Substitutions in an antibody Fv against a DUF3775 protein

The target is a DUF3775 domain-containing protein from Tateyamaria, possibly a single domain of it: MELEIERAVVAQVVLMGRELERAEAELRGLIDRLDTDEQAELIAIMWVGRGAFEPDDWNEALHTAESEATTPCADYLLGTPHFTDHLEAGMEALGLPLGDDEDALLR

The starting Fv, with VH and VL each numbered sequentially: VH: QVQLQQSGAEVKKPGSSVKVSCKASGGTLSYYVTSWVRQAPGQGLEWMGGINTFLGETNYAQKFQGRVTITADESTSTAYMELSSLRSEDTAVYYCAQGGPMAFYFDYWGKGTLVTVSS VL: SYVLTQPPSASGTPGQRVAISCSGSNSNKRSLLAHWYQQLPGAAPKLLIYSNNQRPSGVPDRFSGSNSGTSASLAISRLQSEDEADYYCAAWDRDLVTWVFGGGTKVTVL

The predicted pose of the binder on its target:
Amino acid sequence: MELEIERAVVAQVVLMGRELERAEAELRGLIDRLDTDEQAELIAIMWVGRGAFEPDDWNEALHTAESEATTPCADYLLGTPHFTDHLEAGMEALGLPLGDDEDALLR
Amino acid sequence: QVQLQQSGAEVKKPGSSVKVSCKASGGTLSYYVTSWVRQAPGQGLEWMGGINTFLGETNYAQKFQGRVTITADESTSTAYMELSSLRSEDTAVYYCAQGGPMAFYFDYWGKGTLVTVSS
Amino acid sequence: SYVLTQPPSASGTPGQRVAISCSGSNSNKRSLLAHWYQQLPGAAPKLLIYSNNQRPSGVPDRFSGSNSGTSASLAISRLQSEDEADYYCAAWDRDLVTWVFGGGTKVTVL
Repeated sequence: MELEIERAVVAQVVLMGRELERAEAELRGLIDRLDTDEQAELIAIMWVGRGAFEPDDWNEALHTAESEATTPCADYLLGTPHFTDHLEAGMEALGLPLGDDEDALLR
Repeated sequence: QVQLQQSGAEVKKPGSSVKVSCKASGGTLSYYVTSWVRQAPGQGLEWMGGINTFLGETNYAQKFQGRVTITADESTSTAYMELSSLRSEDTAVYYCAQGGPMAFYFDYWGKGTLVTVSS
Repeated sequence: SYVLTQPPSASGTPGQRVAISCSGSNSNKRSLLAHWYQQLPGAAPKLLIYSNNQRPSGVPDRFSGSNSGTSASLAISRLQSEDEADYYCAAWDRDLVTWVFGGGTKVTVL
């Protein structure tokens, strides 16, 4: 499975999202600079991770994220409780676990 | 375009319950968050709770936890709010309001349902 | 607990600019993401501004919004008699998983 968004970028979103009291403005800037395809992928990954879609229904999740995008991506993600855990779980369910990417960023 | 049709006005006695309906047309509840917001006479807006049928989640404001139940019937595109153990201070207009599955705001509002609680 | 504070009233004459503040208290010190609703006399609320400064289709450009840290502001330029209404700010508190409304501001056109 291949994503338009880089795994390292998803990992960065997760790690910054766990430090919002310090990193919110920088995280919003990161998300806002992603293209619309990458933003839709972030939302779809989160929906898979929270169980709204099965991993096999990825194309439906992605299409829904693209067609229902009425709120800016950063506002939606940062307003969703536990969004970082959902992103991690979604990447794992898609066969793209973030452990190494996160370890690389923590150095 | 979503339109929200609410059930009619009700007069209730203290201690009873009320169940207000909100029927959506032009969309399905599977793609919308339905919230319930009340307004007592001369007062401001107060969120009671909401149901996200897209994500399968229901949330209640702490003030109403234990007295309010919000449900949806997707086959009829109808959401319901039931408030139990009614008191006179529950006299208010009860609005349903909807946003899209990703919206953190209320795009569409019903016209409101007046519930009067009096002995 | 998250609280949104608005002045109870504001007024102006036709053609003036009126601004309404919405001050948030948040123990986590997060930026306020405010939405604004207009309620005309006898009517249901209507979305006026979302996500601090976004204007839905059909809302005149004389309505604008802004934020600074934990505060937001709604501005009405070129005030008109039909703008006489109650205005509410609202925000999502993700920690308490609840919507919070401000107390509302009654705008009077003199």

All structures and binding outcomes here are computational predictions, and none has been measured.

1. What do VH F54Y in CDR-H2 and VH M102Y in CDR-H3 do together? Result: The variant ranks lower than the starting design and has no reliable pose. VH F54 normally rests on target W47, F53 and T64. VH M102 nestles among target I43, W47, E68, A69 and Y76, with a backbone hydrogen bond to T71. A rigid ring may not fit where flexible methionine does, but either substitution could be responsible.

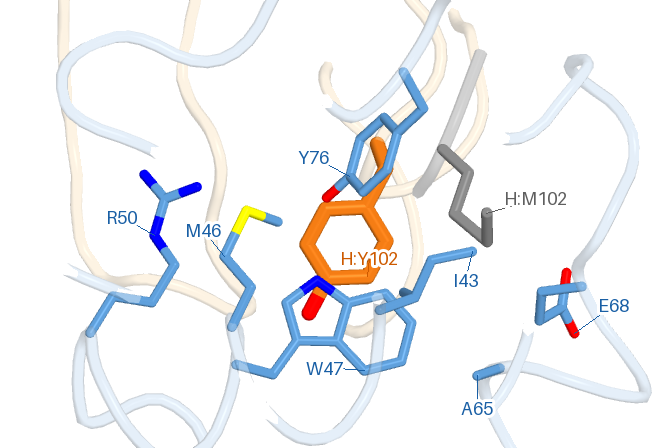
VH M102Y laid onto the earlier pose near target I43, W47 and Y76, with the old side chain gray, the new one orange and target residues blue. Only one of the repeated predictions is pictured each time, with dashes for its possible hydrogen bonds; the text follows the consensus of the predictions, so the two can differ.

2. How does VH E57K in CDR-H2 fare with VL R94H in CDR-L3? Result: The predicted effect is negative, and the pose is uncertain. VH E57 forms a salt bridge with target R50, which lysine would probably repel. VL R94 lies against target L78 and G79 and hydrogen-bonds to the L78 backbone, which shorter histidine may not reach.

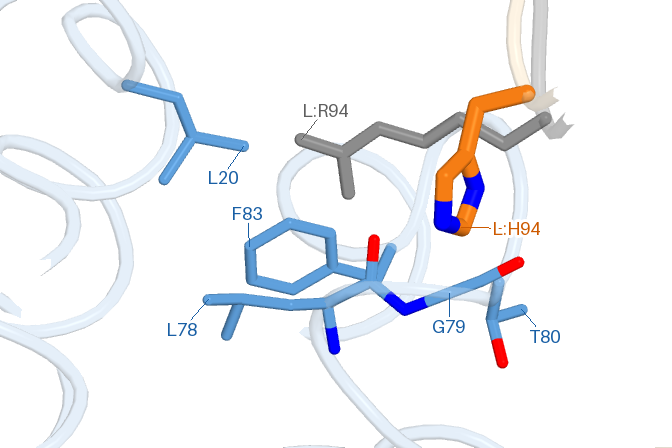
VL R94H laid onto the earlier pose beside target L78 and G79.

3. What follows from VH P101L in CDR-H3? Result: The ranking is essentially unchanged, and the starting design stays. Leucine lies against target E68 just as proline does, suggesting that this contact does not need the proline ring.

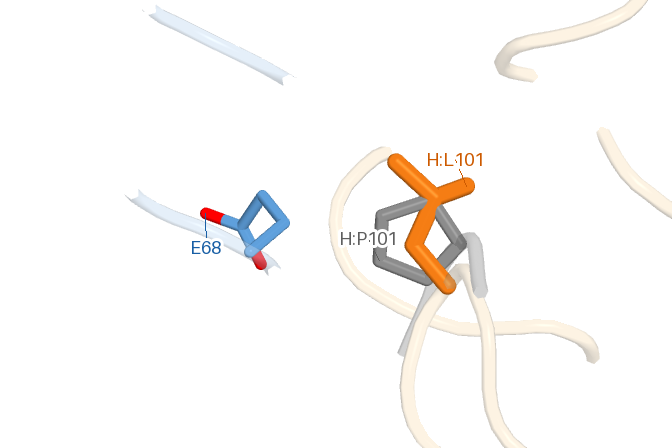
VH P101L next to target E68.

4. What if CDR-L3 takes both VL W92Y and VL R94W? Result: The pair underperforms in silico, with no dependable pose. VL W92 originally covers target G79 and hydrogen-bonds to its backbone, while VL R94 bonds to the backbone of target L78. Changing both donors may undo this hold on the helix.

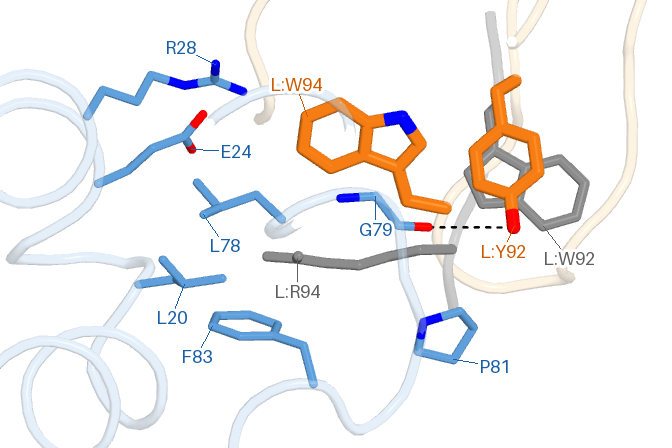
VL W92Y and VL R94W near target L78, G79 and P81.

5. How does VH M102V behave? Result: It ranks lower, and the model cannot place it with confidence. Short, branched valine probably cannot follow methionine in toward target I43, W47 and Y76. This time the loss belongs to VH 102 alone.

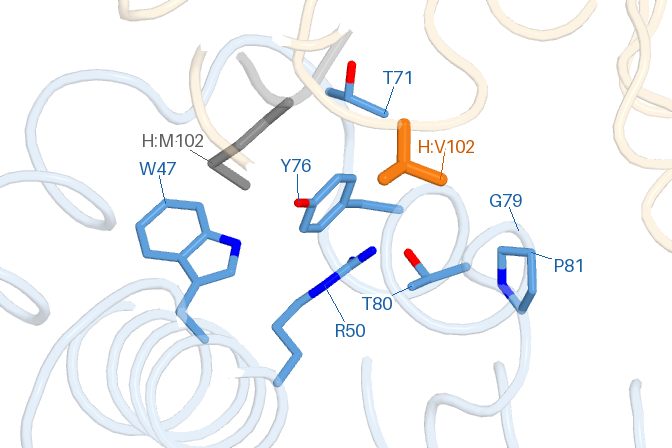
VH M102V laid onto the earlier pose near target W47, T71 and Y76.

6. What comes of VH Y31R in CDR-H1 with VL S31P in CDR-L1? Result: The variant outperforms the start in silico, and both substitutions enter the working design. VH Y31 only grazes target E68, and arginine makes no lasting contact. At VL 31, serine and proline alike just brush target E24. These contacts do not explain the gain, and neither substitution can be credited alone.

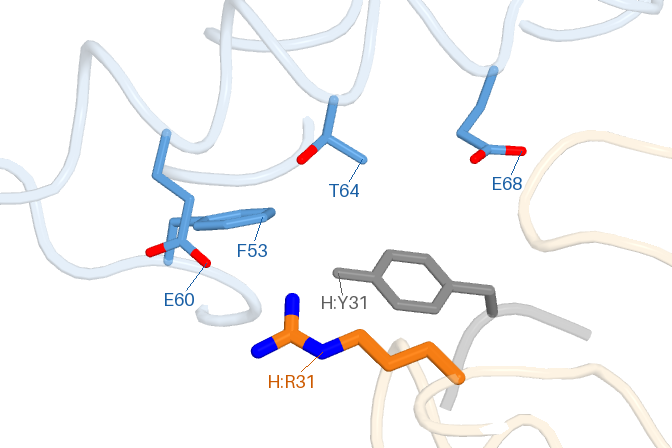
VH Y31R with target F53, T64 and E68.

7. What happens with VH F54L plus VL W92F? Result: This combination ranks below the working design. VH L54 keeps target W47 and T64 but loses F53. VL F92, lacking the indole NH, gives up the hydrogen bond to target G79 and only skims G79 and P81. Either loss may matter, even though VL R94 gains a bond to the target L78 backbone and moves away from target R28.

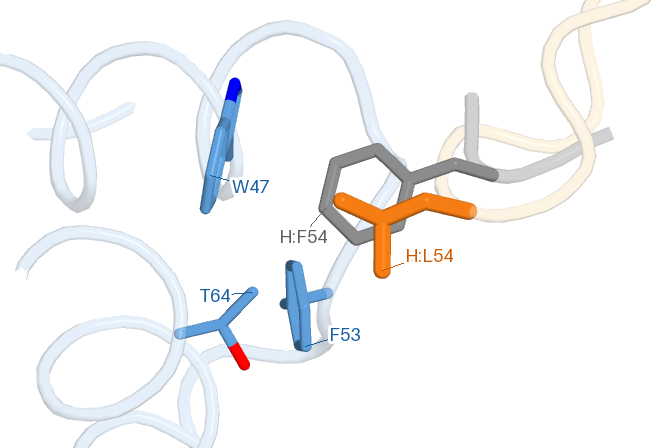
VH F54L among target W47, F53 and T64.

8. Where does VL R94Y lead? Result: The predicted effect is neutral, so arginine stays. In the working design, VL R94 touches target G79 and forms a salt bridge with E24, but sits near like-charged R28. Tyrosine instead hydrogen-bonds to target D75 and lies on L78 and G79, while VL R30 takes up a salt bridge to E24 and VH F104 gains target T71. The exchanges appear to balance.

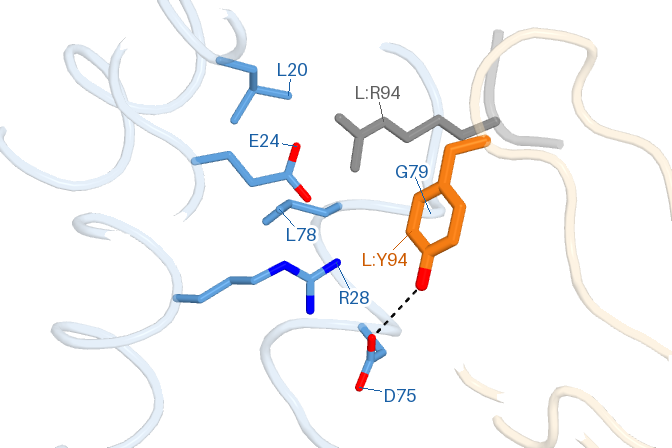
VL R94Y with target E24, R28, D75 and L78.

9. What does VH F54I do? Result: The predicted effect is negative. Isoleucine loses target W47 and F53 and retains only a faint touch on T64, although VH L55 picks up target A52. A compact, branched side chain seems unable to span this aromatic patch as phenylalanine does.

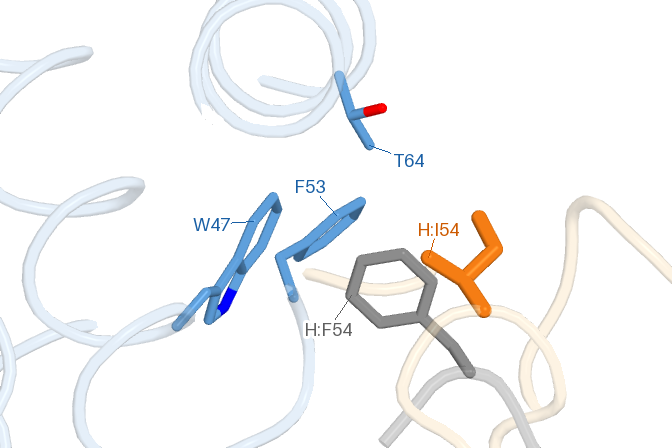
VH F54I beside target W47, F53 and T64.

10. How does the design respond to VH E57S? Result: It ranks far lower, and no convincing pose emerges. Serine is short and uncharged, so it cannot replace the salt bridge to target R50. That charge pair looks like an anchor of the interface.

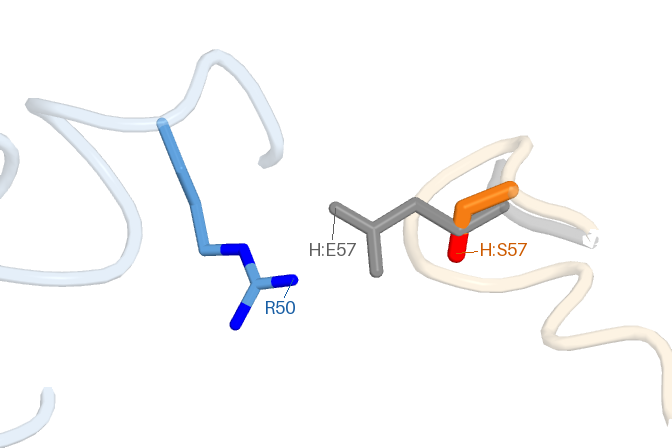
VH E57S laid onto the earlier pose near target R50.

11. What about VH L55F in CDR-H2? Result: The predicted effect is positive, and the substitution is carried forward. Phenylalanine keeps leucine's contacts with target W47 and R50 and adds A52, while VH F54 trades target T64 for A52. A broad ring probably suits the flat faces of tryptophan and arginine.

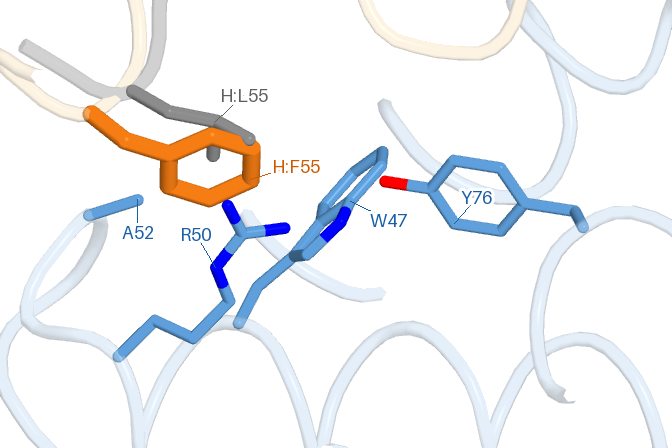
VH L55F with target W47, R50 and A52.

12. What is the effect of VH T53L in CDR-H2? Result: The variant underperforms by a wide margin in silico. Neither residue holds a steady contact with the target, and VL R94 even gains packing and a backbone hydrogen bond at target L78, so contacts do not account for the drop. Threonine may help shape the loop that presents VH F54, F55 and E57.

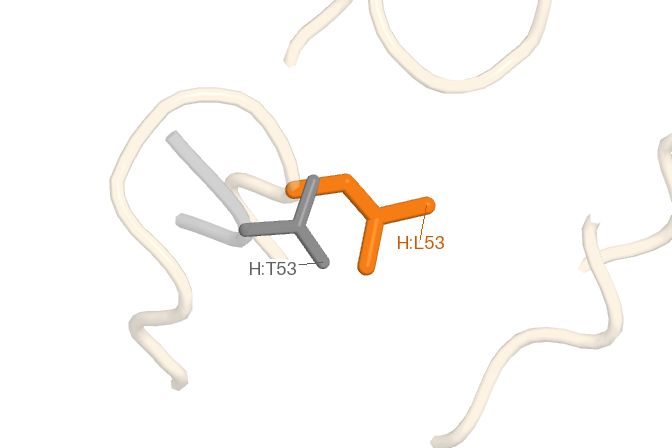
VH T53L, with no target residue close enough to draw.

13. How does VL W99T in CDR-L3 turn out? Result: It ranks higher and joins the working design. Neither side chain engages the target steadily. Elsewhere, VL P31 now rests on target R28, and VH F54 returns from target A52 to T64. Removing a bulky ring may let the loops settle differently, though such an indirect cause is uncertain.

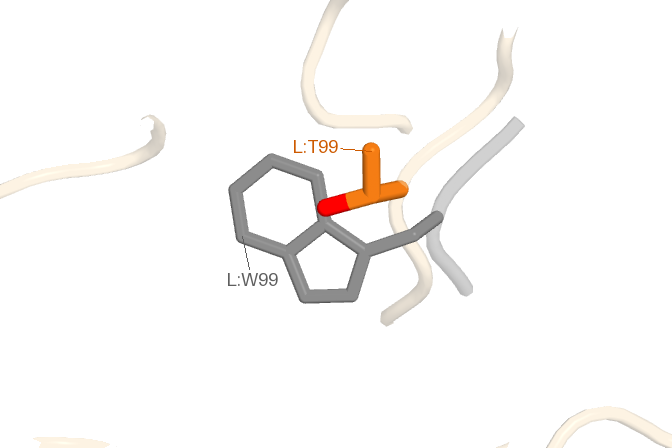
VL W99T, with no target residue near enough to show.

14. What do VH P101V and VH D107Q, both in CDR-H3, do? Result: The variant ranks about level and is not adopted. Valine preserves the contact with target E68, as leucine did, and VH 107 has no stable target contact before or after.

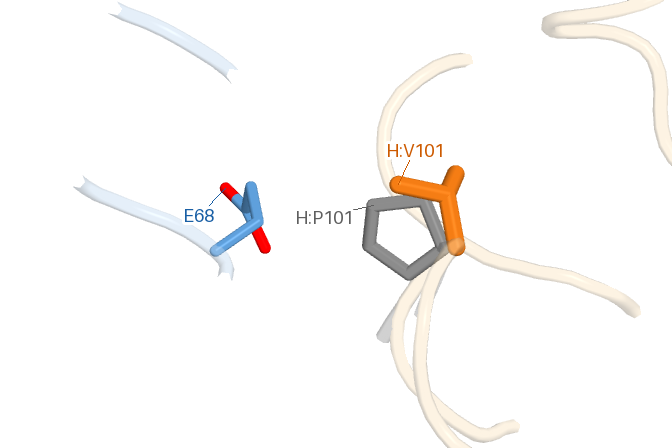
VH P101V beside target E68.

15. What happens when VH F54L is paired with VH F104Q in CDR-H3? Result: There is little predicted change, and the working design stands. VH L54 loses target W47 and T64 and merely grazes F53. VH F104 lies on target T71, Y76 and G79; glutamine keeps only T71 of these, with a backbone hydrogen bond there and another bond to the target D75 backbone. Polar contacts may offset the lost packing, but glutamine is not tested alone.

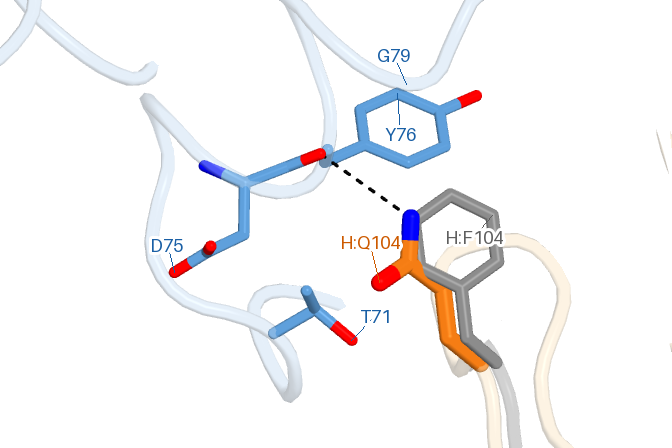
VH F104Q with target T71, D75, Y76 and G79.

16. How does VL R94M compare? Result: It underperforms in silico. Methionine lies on target L78 and G79 but forfeits the salt bridge to E24. VL R30 pairs with target E24 instead, while coming close to like-charged R28. Unlike tyrosine, methionine makes no hydrogen bond to target D75, which may explain their different outcomes.

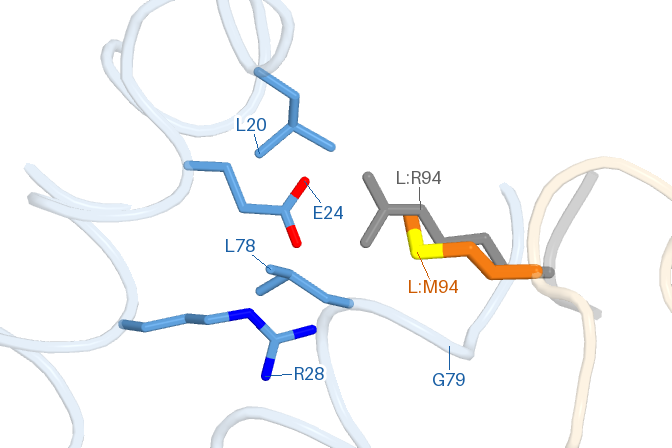
VL R94M near target E24, L78 and G79.

17. What follows from VL P31G and VL L33I in CDR-L1? Result: Together they rank lower. Glycine loses proline's contact with target R28 and only brushes E24, while isoleucine keeps leucine's contact with target D75. VL R94 leaves target E24 and R28 for the L78 backbone, and VH F104 loses target T71. New contacts from VH Y105 to target T70 and VL S51 to target P72 apparently do not compensate. A looser loop is one possible cause.

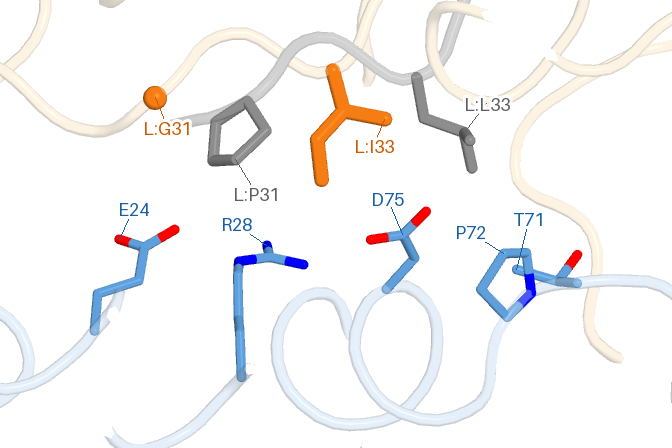
VL P31G and VL L33I with target E24, R28 and D75.

18. What does VL R94K do? Result: The predicted effect is negative. Lysine keeps the positive charge and the contact with target G79 but forms no salt bridge to E24, and VL P31 loses target R28. Charge alone seems insufficient without arginine's reach and hydrogen-bonding geometry.

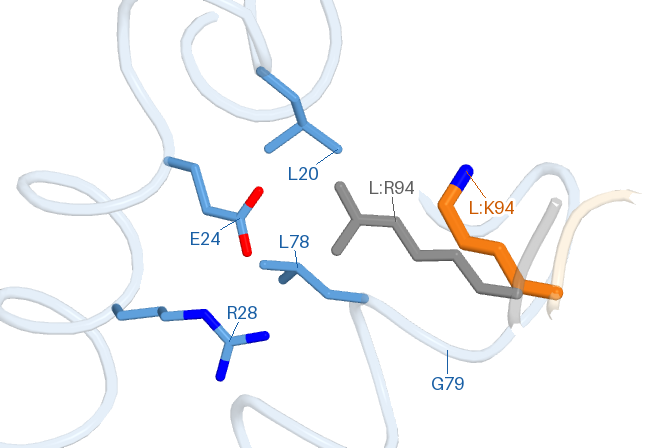
VL R94K near target E24, R28 and G79.

The best design overall carries VH Y31R, VH L55F, VL S31P and VL W99T. It ranks far higher than the start and has a confidently predicted interface: VH: QVQLQQSGAEVKKPGSSVKVSCKASGGTLSRYVTSWVRQAPGQGLEWMGGINTFFGETNYAQKFQGRVTITADESTSTAYMELSSLRSEDTAVYYCAQGGPMAFYFDYWGKGTLVTVSS VL: SYVLTQPPSASGTPGQRVAISCSGSNSNKRPLLAHWYQQLPGAAPKLLIYSNNQRPSGVPDRFSGSNSGTSASLAISRLQSEDEADYYCAAWDRDLVTTVFGGGTKVTVL

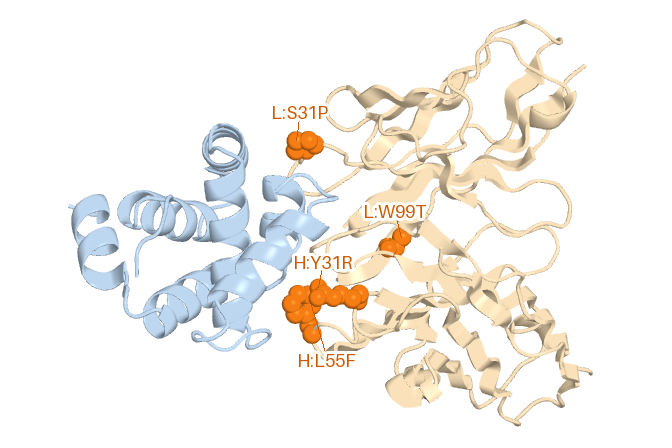
The final complex, with the target pale blue, the binder pale orange and side chains that differ from the start as orange spheres.

Against this target, the predictions favor a nonpolar core around target W47: phenylalanines at VH 54 and 55, and flexible methionine at VH 102 reaching target I43 and Y76. Beside it, they favor glutamate at VH 57 to pair with target R50. Along the target's D75 to G79 stretch, the best design places VH F104, VL L33 and VL W92, with VL V97 on nearby target P81. VL 94 appears to need a long side chain that bonds to a target acid, either arginine to E24 or tyrosine to D75. VH 101 accepts proline, leucine or valine against target E68.

The predictions argue against removing the VH 57 acid, valine at VH 102, isoleucine at VH 54, and methionine or lysine at VL 94. Positions without steady target contact also count: threonine is favored over leucine at VH 53 and over tryptophan at VL 99.